# Designing a nanobody against an ABC transporter ATP-binding protein

An arginine stood out on the strands of this binding site, a positive charge among otherwise hydrophobic side chains, with a helical surface alongside. The target was an ABC transporter ATP-binding protein, possibly just one domain of it, and the binder was a 116-residue nanobody. Every structure here, and every gain, loss or tie, was a computed estimate rather than a measurement.

Target sequence: MPTSFLEIVELPDGRIELRRAEDEGSLVTLDFSEDAKAFLQGQHVEVAKAMLSVGVQMAGRLVEGELEKEEGPRVLH

Starting nanobody: EVQLQASGGGLVQAGGSLRLSCAASRSILDLLWMGWYRQAPGKQRELVASIDLFGITYYPDSVKGRFAISRDNAENTVYLQMNSLKPEDTAVYYCNTLDSDFRKFWGQGTQVTVSS

Folding the sequences together gives this model.
């Protein structure tokens, strides 16, 4: 079976992307300004991971309590 | 689609330990987040542990310091180590996941019963 895993990469233009390695499909893209990168002293990738982790934890928790109820009966046509 | 199989539940005395397992039907490296919930009779389901794709974990105060979530990528399995168990931890425990398409999948529950 083909395997796929998620990865976080810094693109040549400086954006940070969470993507599927084999599909190269983007899930989330973050674009830090040059001033933000300078303030963070090159730590913007670790900051991006932290931001993504908070969002993913919220999504895992909120979909469980709220969005699952609203998504269950809907079938898009 | 992700199928999850939870196991490891049982009867244990207060103060004891159990380890629950949640085996996934595909690589857990493809998943954004995995979590353990529990539900006791007459209560709302509550999250007791989670781990994200970066290995960052979360625990509510009710279990912090007693429960530990971990993962084994080679076995596609997530574990919940439960220590210092109390009768209040008695519940059906469920694992679930959030996949890369932001869809949730649930395993069947495993019963944990803590006797005094």
């Amino acid at each position: 079976m083909p395997t796929s895993f998620l990865e976080i990469v810094e693109l040549p233009d400086g954006r940070i992307e969470l993507r599927r390695a084999e599909d190269e499909g983007s899930l989330v893209t973050l674009d830090f300004s040059e001033d933000a990168k300078a303030f963070l002293q090159g730590q913007h990738v670790e900051v991006a991971k932290a931001m993504l982790s908070v969002g993913v934890q919220m999504a895992g928790r909120l979909v469980e309590g709220e969005l699952e109820k609203e998504e269950g009966p809907r079938v898009l046509h | 689609e992700v199928q999850l199989q939870a196991s490891g539940g049982g009867l244990v005395q207060a103060g004891g330990s159990l380890r629950l397992s949640c085996a996934a039907s595909r690589s857990i490296l493809d998943l954004l987040w995995m979590g353990w919930y529990r539900q006791a009779p007459g209560k709302q389901r509550e999250l007791v542990a989670s781990i994200d794709l970066f290995g960052i974990t979360y625990y509510p105060d009710s279990v912090k310091g007693r429960f530990a979530i971990s993962r084994d990528n080679a076995e596609n399995t997530v574990y919940l180590q439960m220590n210092s168990l109390k009768p209040e931890d008695t519940a059906v425990y469920y694992c679930n996941t959030l996949d890369s398409d932001f869809r949730k999948f649930w395993g069947q529950g495993t019963q944990v019963t803590v006797s005094s």

Residues were numbered sequentially along each chain, without an antibody numbering scheme. Each variant was built on and compared with the current lead, initially the starting nanobody.

## 1. L32N/W33Y/D101L

L32N/W33Y/D101L was expected to hurt. In the lead, CDR1's L32 lay against target L6 and V56, W33 covered target V56, Q57 and G60, and CDR3's D101 formed a salt bridge with target R20. The variant could not be placed reliably. Lost hydrophobic contact and lost charge pairing were both plausible causes.

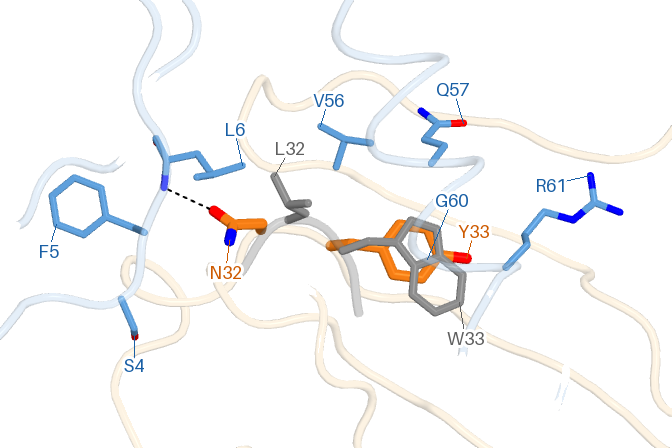
W33Y and L32N near target L6, V56, Q57 and G60, with old side chains gray, new ones orange and target residues blue. These views use one predicted model apiece and draw its polar contacts as dashes; some don't hold up in repeat predictions, and the text doesn't count them.

## 2. S100D

S100D, in CDR3, was expected to make little difference. The serine's side-chain hydrogen bond to target R20 became a salt bridge, while the backbone bond to R20 and contact with target L6 remained. Aspartate complements arginine, but trading one polar interaction for another apparently gained little. The lead stayed.

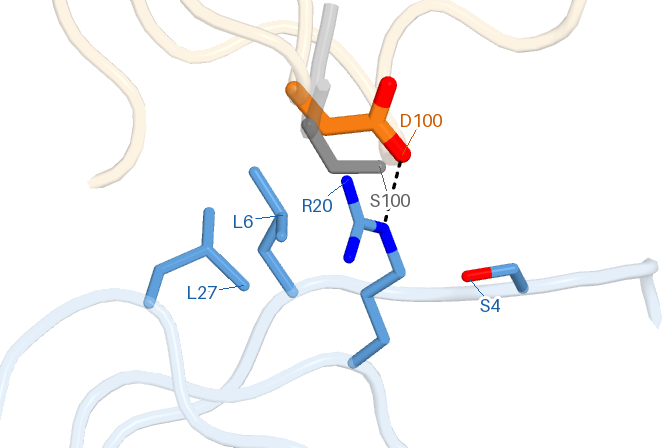
S100D near target L6 and R20.

## 3. I51H/D52N/F102W

The predicted effect of I51H/D52N/F102W was about neutral, so it was set aside. In CDR2, H51 lost isoleucine's faint contact with target Q57, and N52 bonded to the backbone of target S53. In CDR3, W102 reached target L27 and V28. Backbone hydrogen bonds from binder L29 and I56 disappeared, so gains and losses may have cancelled.

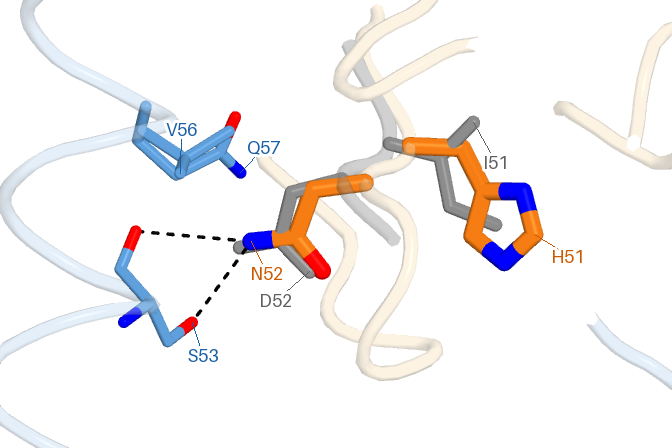
D52N and I51H beside target S53, V56 and Q57.

## 4. F54H

F54H was expected to hurt. This CDR2 phenylalanine had rested against K49, L52 and S53 of the target helix, and with histidine no dependable complex emerged. A smaller, more polar ring probably suited the leucine and the lysine's hydrocarbon stem less well.

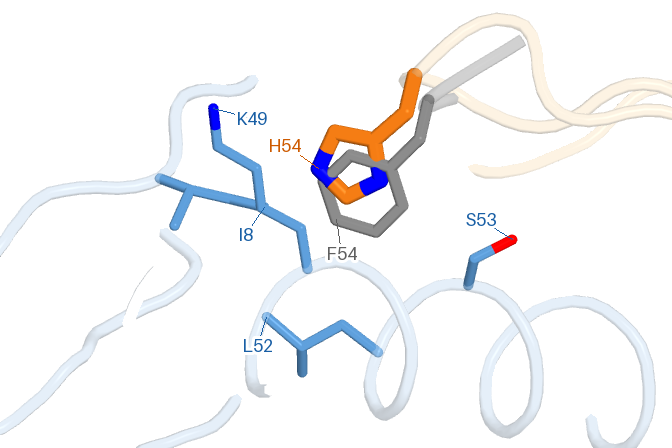
F54H near target I8, K49, L52 and S53.

## 5. L31K/S50A/L98V

With L31K/S50A/L98V, binding was expected to suffer. Binder L31 had only grazed target L6, S50 had hydrogen-bonded to target Q57, and L98 had leaned on target A59. Alanine lacks the hydroxyl for that bond, and valine has less reach than leucine. The variant's placement was uncertain, and no single replacement could be blamed.

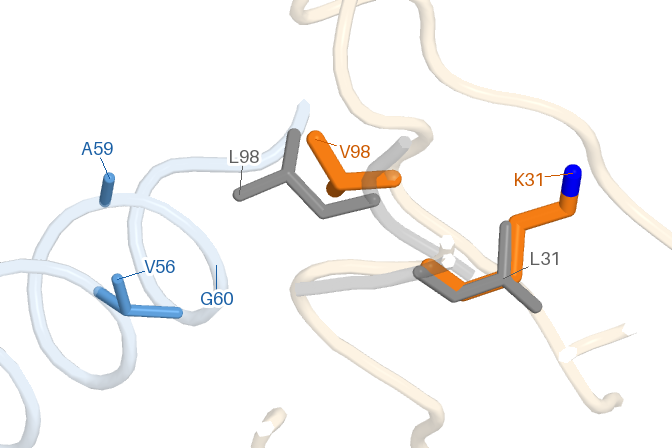
L98V and L31K with target V56, A59 and G60.

## 6. I51V/D52N/F54S

I51V/D52N/F54S, all in CDR2, was expected to hurt. No trustworthy binding arrangement was found. Binder I51 had made little contact, and D52N had already appeared in a neutral combination. That cast suspicion, without proof, on F54S, which removed the ring lying against target K49, L52 and S53.

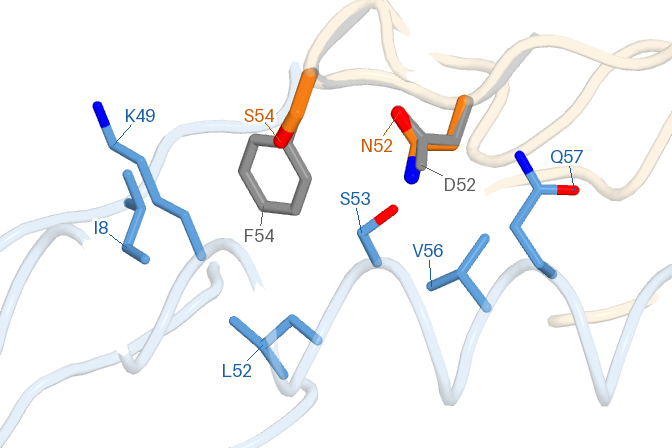
F54S and D52N near target K49, L52, S53 and Q57, with the variant laid onto the earlier design's pose.

## 7. L32F/D52L/F54T

For L32F/D52L/F54T, the expectation was weaker binding. The variant put a bulkier residue where binder L32 met target L6 and V56, removed the side chain hydrogen-bonded to target S53, and shrank binder F54 to a small polar residue. Any of these could have accounted for its failure to settle convincingly on the target.

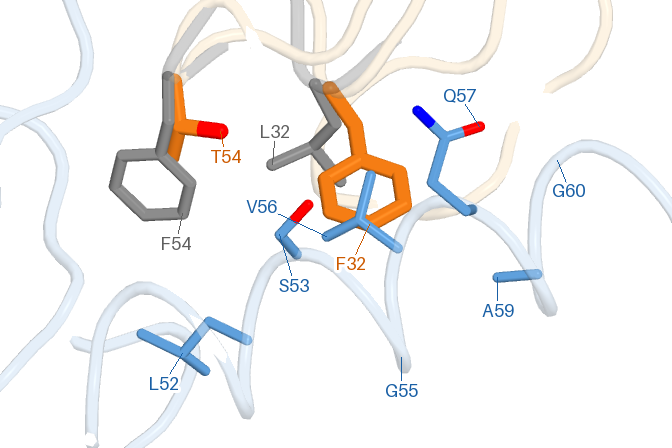
L32F and F54T near target L52, S53, V56 and A59, with the variant laid onto the earlier design's pose.

## 8. F102W

F102W alone was expected to help, and the variant became the current lead. Phenylalanine had scarcely reached target L27, whereas tryptophan lay against both L27 and V28. The larger ring probably covered more of this hydrophobic strand surface. In hindsight, its companions in variant 3 may have masked the benefit.

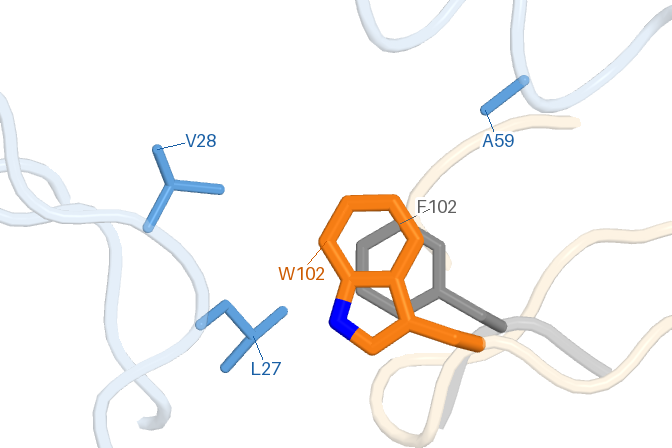
F102W beside target L27, V28 and A59.

## 9. L29V/Y58T/K104Y

L29V/Y58T/K104Y was expected to hurt. Binder V29 still touched target F5 but lost the backbone-to-backbone hydrogen bond with target L6. Binder position 58 remained marginal, and Y104 bonded to the backbone of target A59 and L62 instead of G60 and L62. Binder D30 also let go of target S4, so a loosened CDR1 was one possible cause.

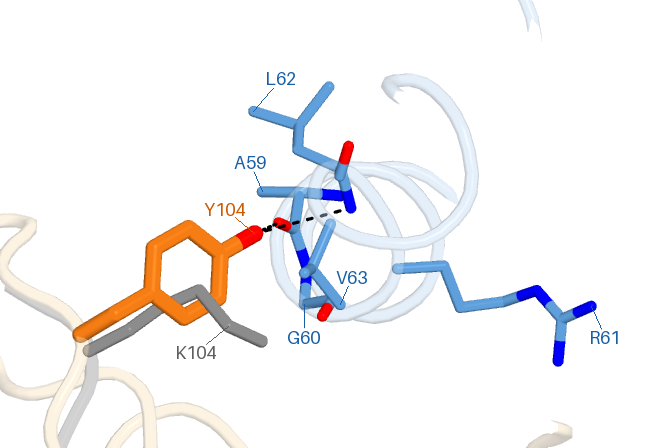
K104Y near target A59, G60 and L62.

## 10. D30S

No appreciable change was expected from D30S, and the lead stood. This CDR1 aspartate had hydrogen-bonded to target S4 and touched F5, while serine only brushed the target from T3 to L6. The bond seemed dispensable, although shifts in CDR3 contacts may have compensated.

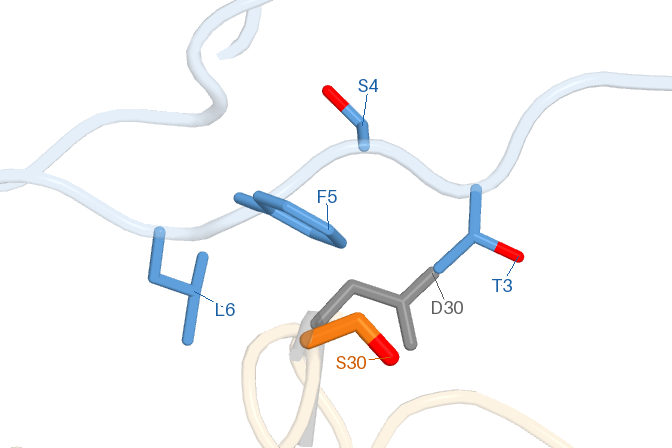
D30S along target T3, S4, F5 and L6.

## 11. I51L/L53G/F54Y

I51L/L53G/F54Y was expected to hurt severely. In the lead, binder L53 touched target L6, L18 and V56, and F54 touched target I8, K49, L52 and S53. Glycine removed one side chain and tyrosine added a hydroxyl to the other, plausibly spoiling a hydrophobic patch between strands and helix. No reliable complex was available to test that reading.

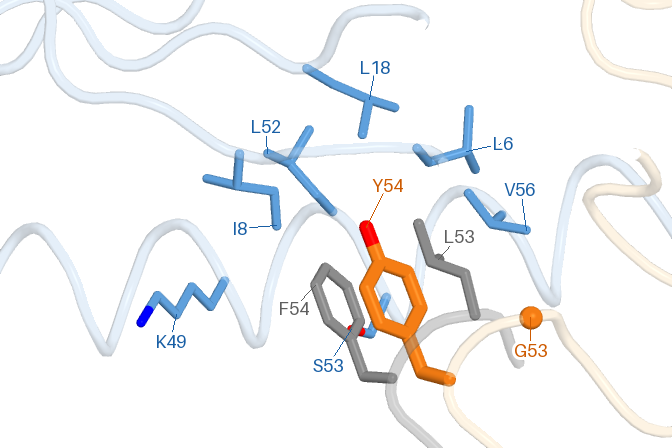
F54Y and L53G near target L6, I8, L18, L52 and V56.

## 12. D52Y/F54Y/Y58N

From D52Y/F54Y/Y58N, a large loss of binding was expected. Binder D52 had bonded to target S53 and lain against Q57, where a tyrosine might not fit, while binder Y58 had been peripheral. The variant's position was unresolved. It shared F54Y with variant 11, which was suggestive, but that replacement was never isolated.

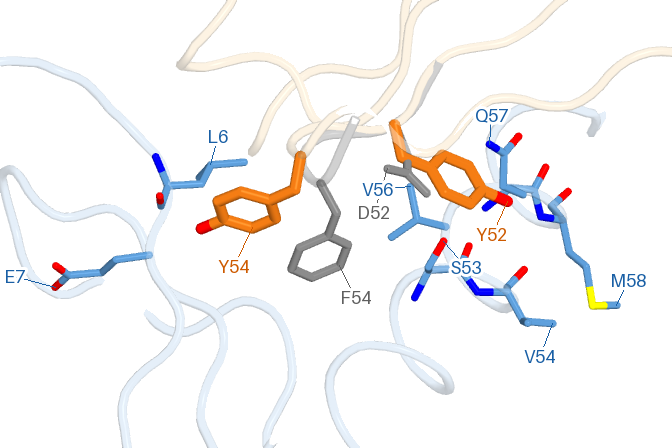
F54Y and D52Y near target S53, V56 and Q57, with the variant laid onto the earlier design's pose.

## 13. W33T

W33T was expected to hurt. Threonine kept contact with target V56 and Q57 but lost tryptophan's contact with G60 and its hydrogen bond to Q57. Binder L53 and W102 also slipped from target V56 and L27, respectively. The combined losses may have mattered more than side-chain size itself.

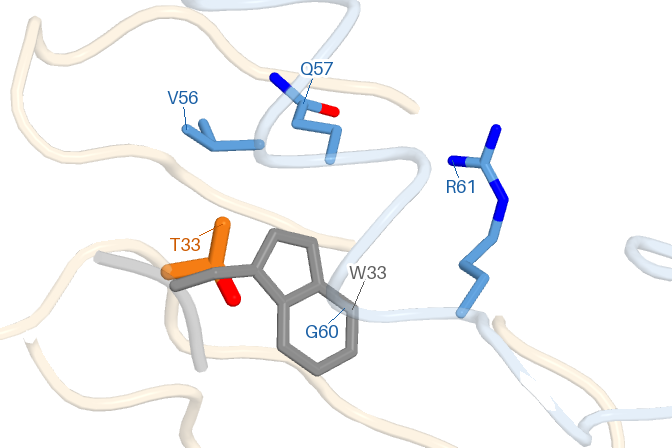
W33T facing target V56, Q57 and G60.

## 14. L29R/W33V/S100D

L29R/W33V/S100D was expected to help, and all three replacements entered the current lead. Binder R29 preserved contact with target F5 and the backbone bond to L6. V33 only skimmed the helix, while D100 formed a salt bridge with target R20 and touched L6. Binder D52 gained a hydrogen bond to target Q57.

No replacement could take the credit, since S100D alone had been neutral in the starting design. Still, W33 was evidently dispensable in this setting.

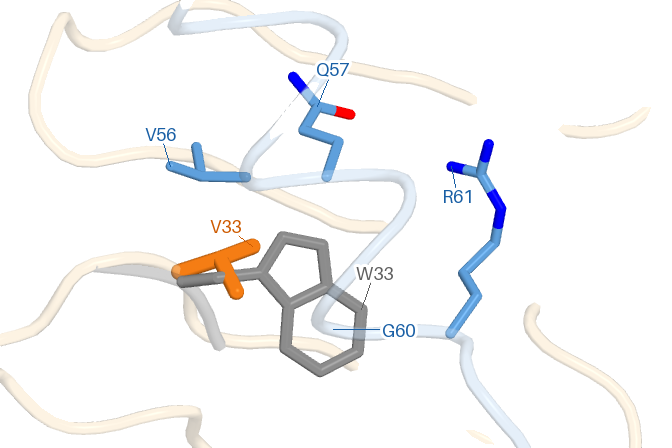
W33V facing target V56, Q57 and G60.

## 15. F54W

With F54W, the change was expected to hurt. Tryptophan still met target K49, L52 and S53 but lost I8, and binder D30 lost its bond to target S4. The larger ring apparently fitted less well, suggesting that shape mattered here as well as hydrophobicity.

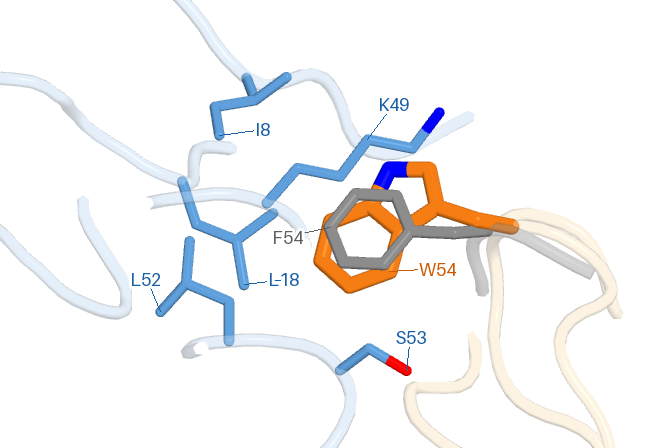
F54W among target I8, K49, L52 and S53.

## 16. D30S

On the newer lead, D30S was expected to help, and it was carried forward. As in variant 10, serine gave up the hydrogen bond to target S4 and made only light contact from T3 to L6. The contacts did not explain the gain. The differing outcomes suggested a dependence on the surrounding sequence, which now included binder R29 next door.

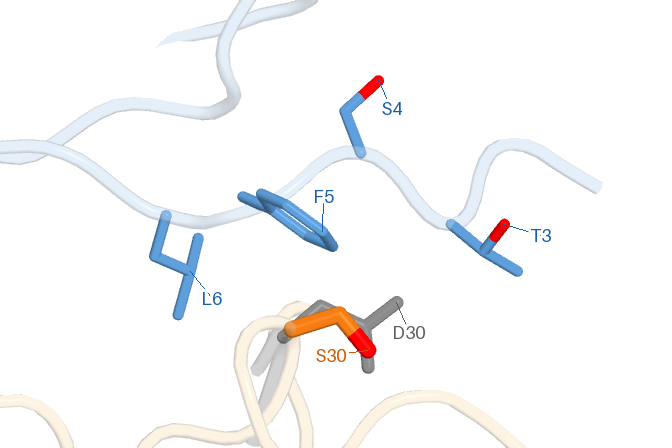
D30S along target T3, S4, F5 and L6.

## 17. T57S

T57S was expected to leave binding much the same, and it was not kept. Both threonine and serine at this CDR2 position hardly reached target Q57, so the missing methyl group probably had little to do at the interface.

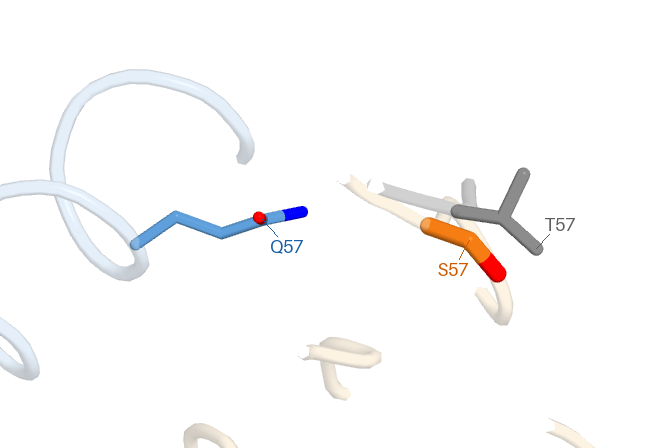
Binder T57S near target Q57.

## 18. F54R

F54R was expected to hurt badly. The ring that had spanned target I8, K49, L52 and S53 gave way to a flexible, charged chain, and no credible complex resulted. Placing a positive charge on a hydrophobic patch beside a lysine was a plausible cause.

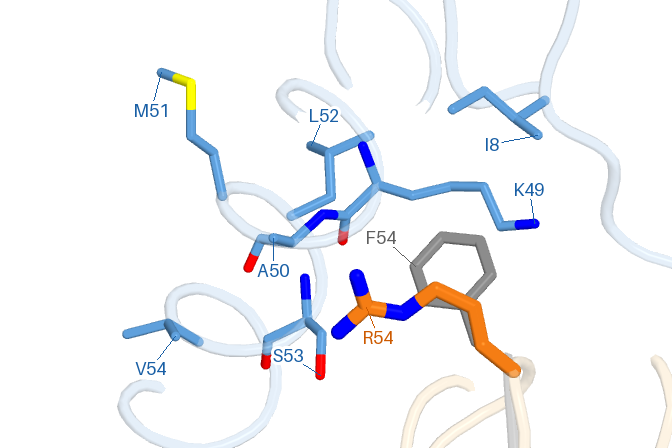
F54R near target I8, K49, L52 and S53, with the variant laid onto the earlier design's pose.

## 19. S27I

For S27I, a steep drop in binding was expected. This CDR1 serine had touched target F5, but isoleucine made no lasting contact. Binder R29 lost its hold on target F5 and L6 and came close to the like-charged target R20, while binder L32 left target L6. The bulkier, branched residue may have displaced the loop.

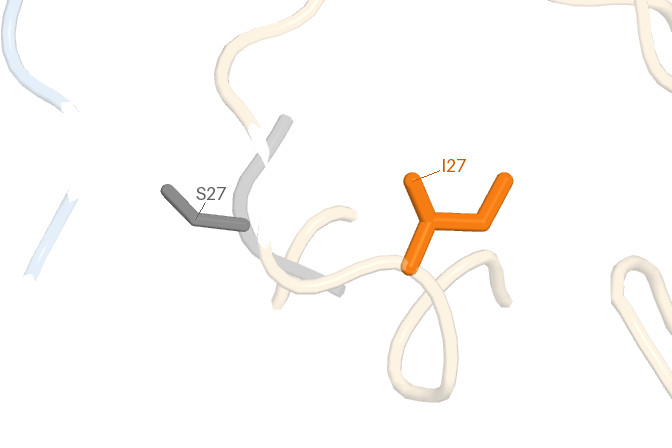
S27I, with the old binder laid onto the new pose and no target residue close enough to be drawn.

## What this target wants from a binder

The best design was variant 16, carrying L29R/D30S/W33V/S100D/F102W. It was predicted to be far better than the start, although confidence in its modelled interface was only moderate.

Final nanobody: EVQLQASGGGLVQAGGSLRLSCAASRSIRSLLVMGWYRQAPGKQRELVASIDLFGITYYPDSVKGRFAISRDNAENTVYLQMNSLKPEDTAVYYCNTLDDDWRKFWGQGTQVTVSS

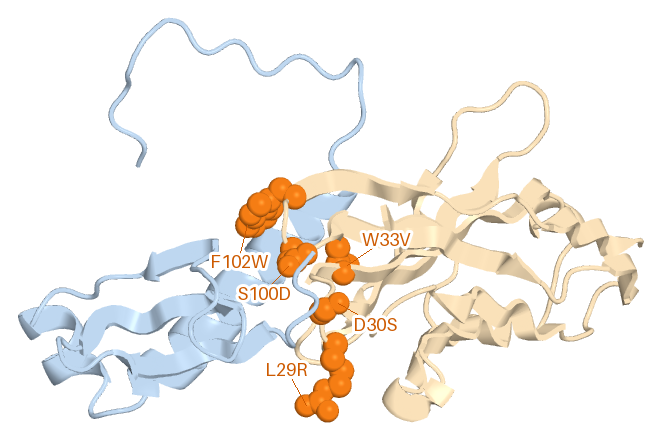
The whole final complex, with the target pale blue, the binder pale orange and side chains that differ from the start as orange spheres.

The predictions favored hydrophobic side chains of particular shapes: phenylalanine at binder 54 against target I8, K49, L52 and S53, and tryptophan at binder 102 over target L27 and V28. Leucines at binder 32, 53 and 98 added packing, though none was tested alone.

Polar contacts completed the modelled interface. Binder D100 and D101 paired with target R20, S50 and D52 bonded to target Q57, and Y37 and K104 bonded to the backbone of target G60. In CDR1, the predictions favored small serines at 27 and, in the later lead, at 30, with the backbone of R29 bonded to target L6.

The changes they discouraged most clearly were histidine, tryptophan or arginine at binder 54, isoleucine at 27, and threonine alone at 33. Every combination that replaced F54 was also expected to hurt, making it the residue most worth preserving.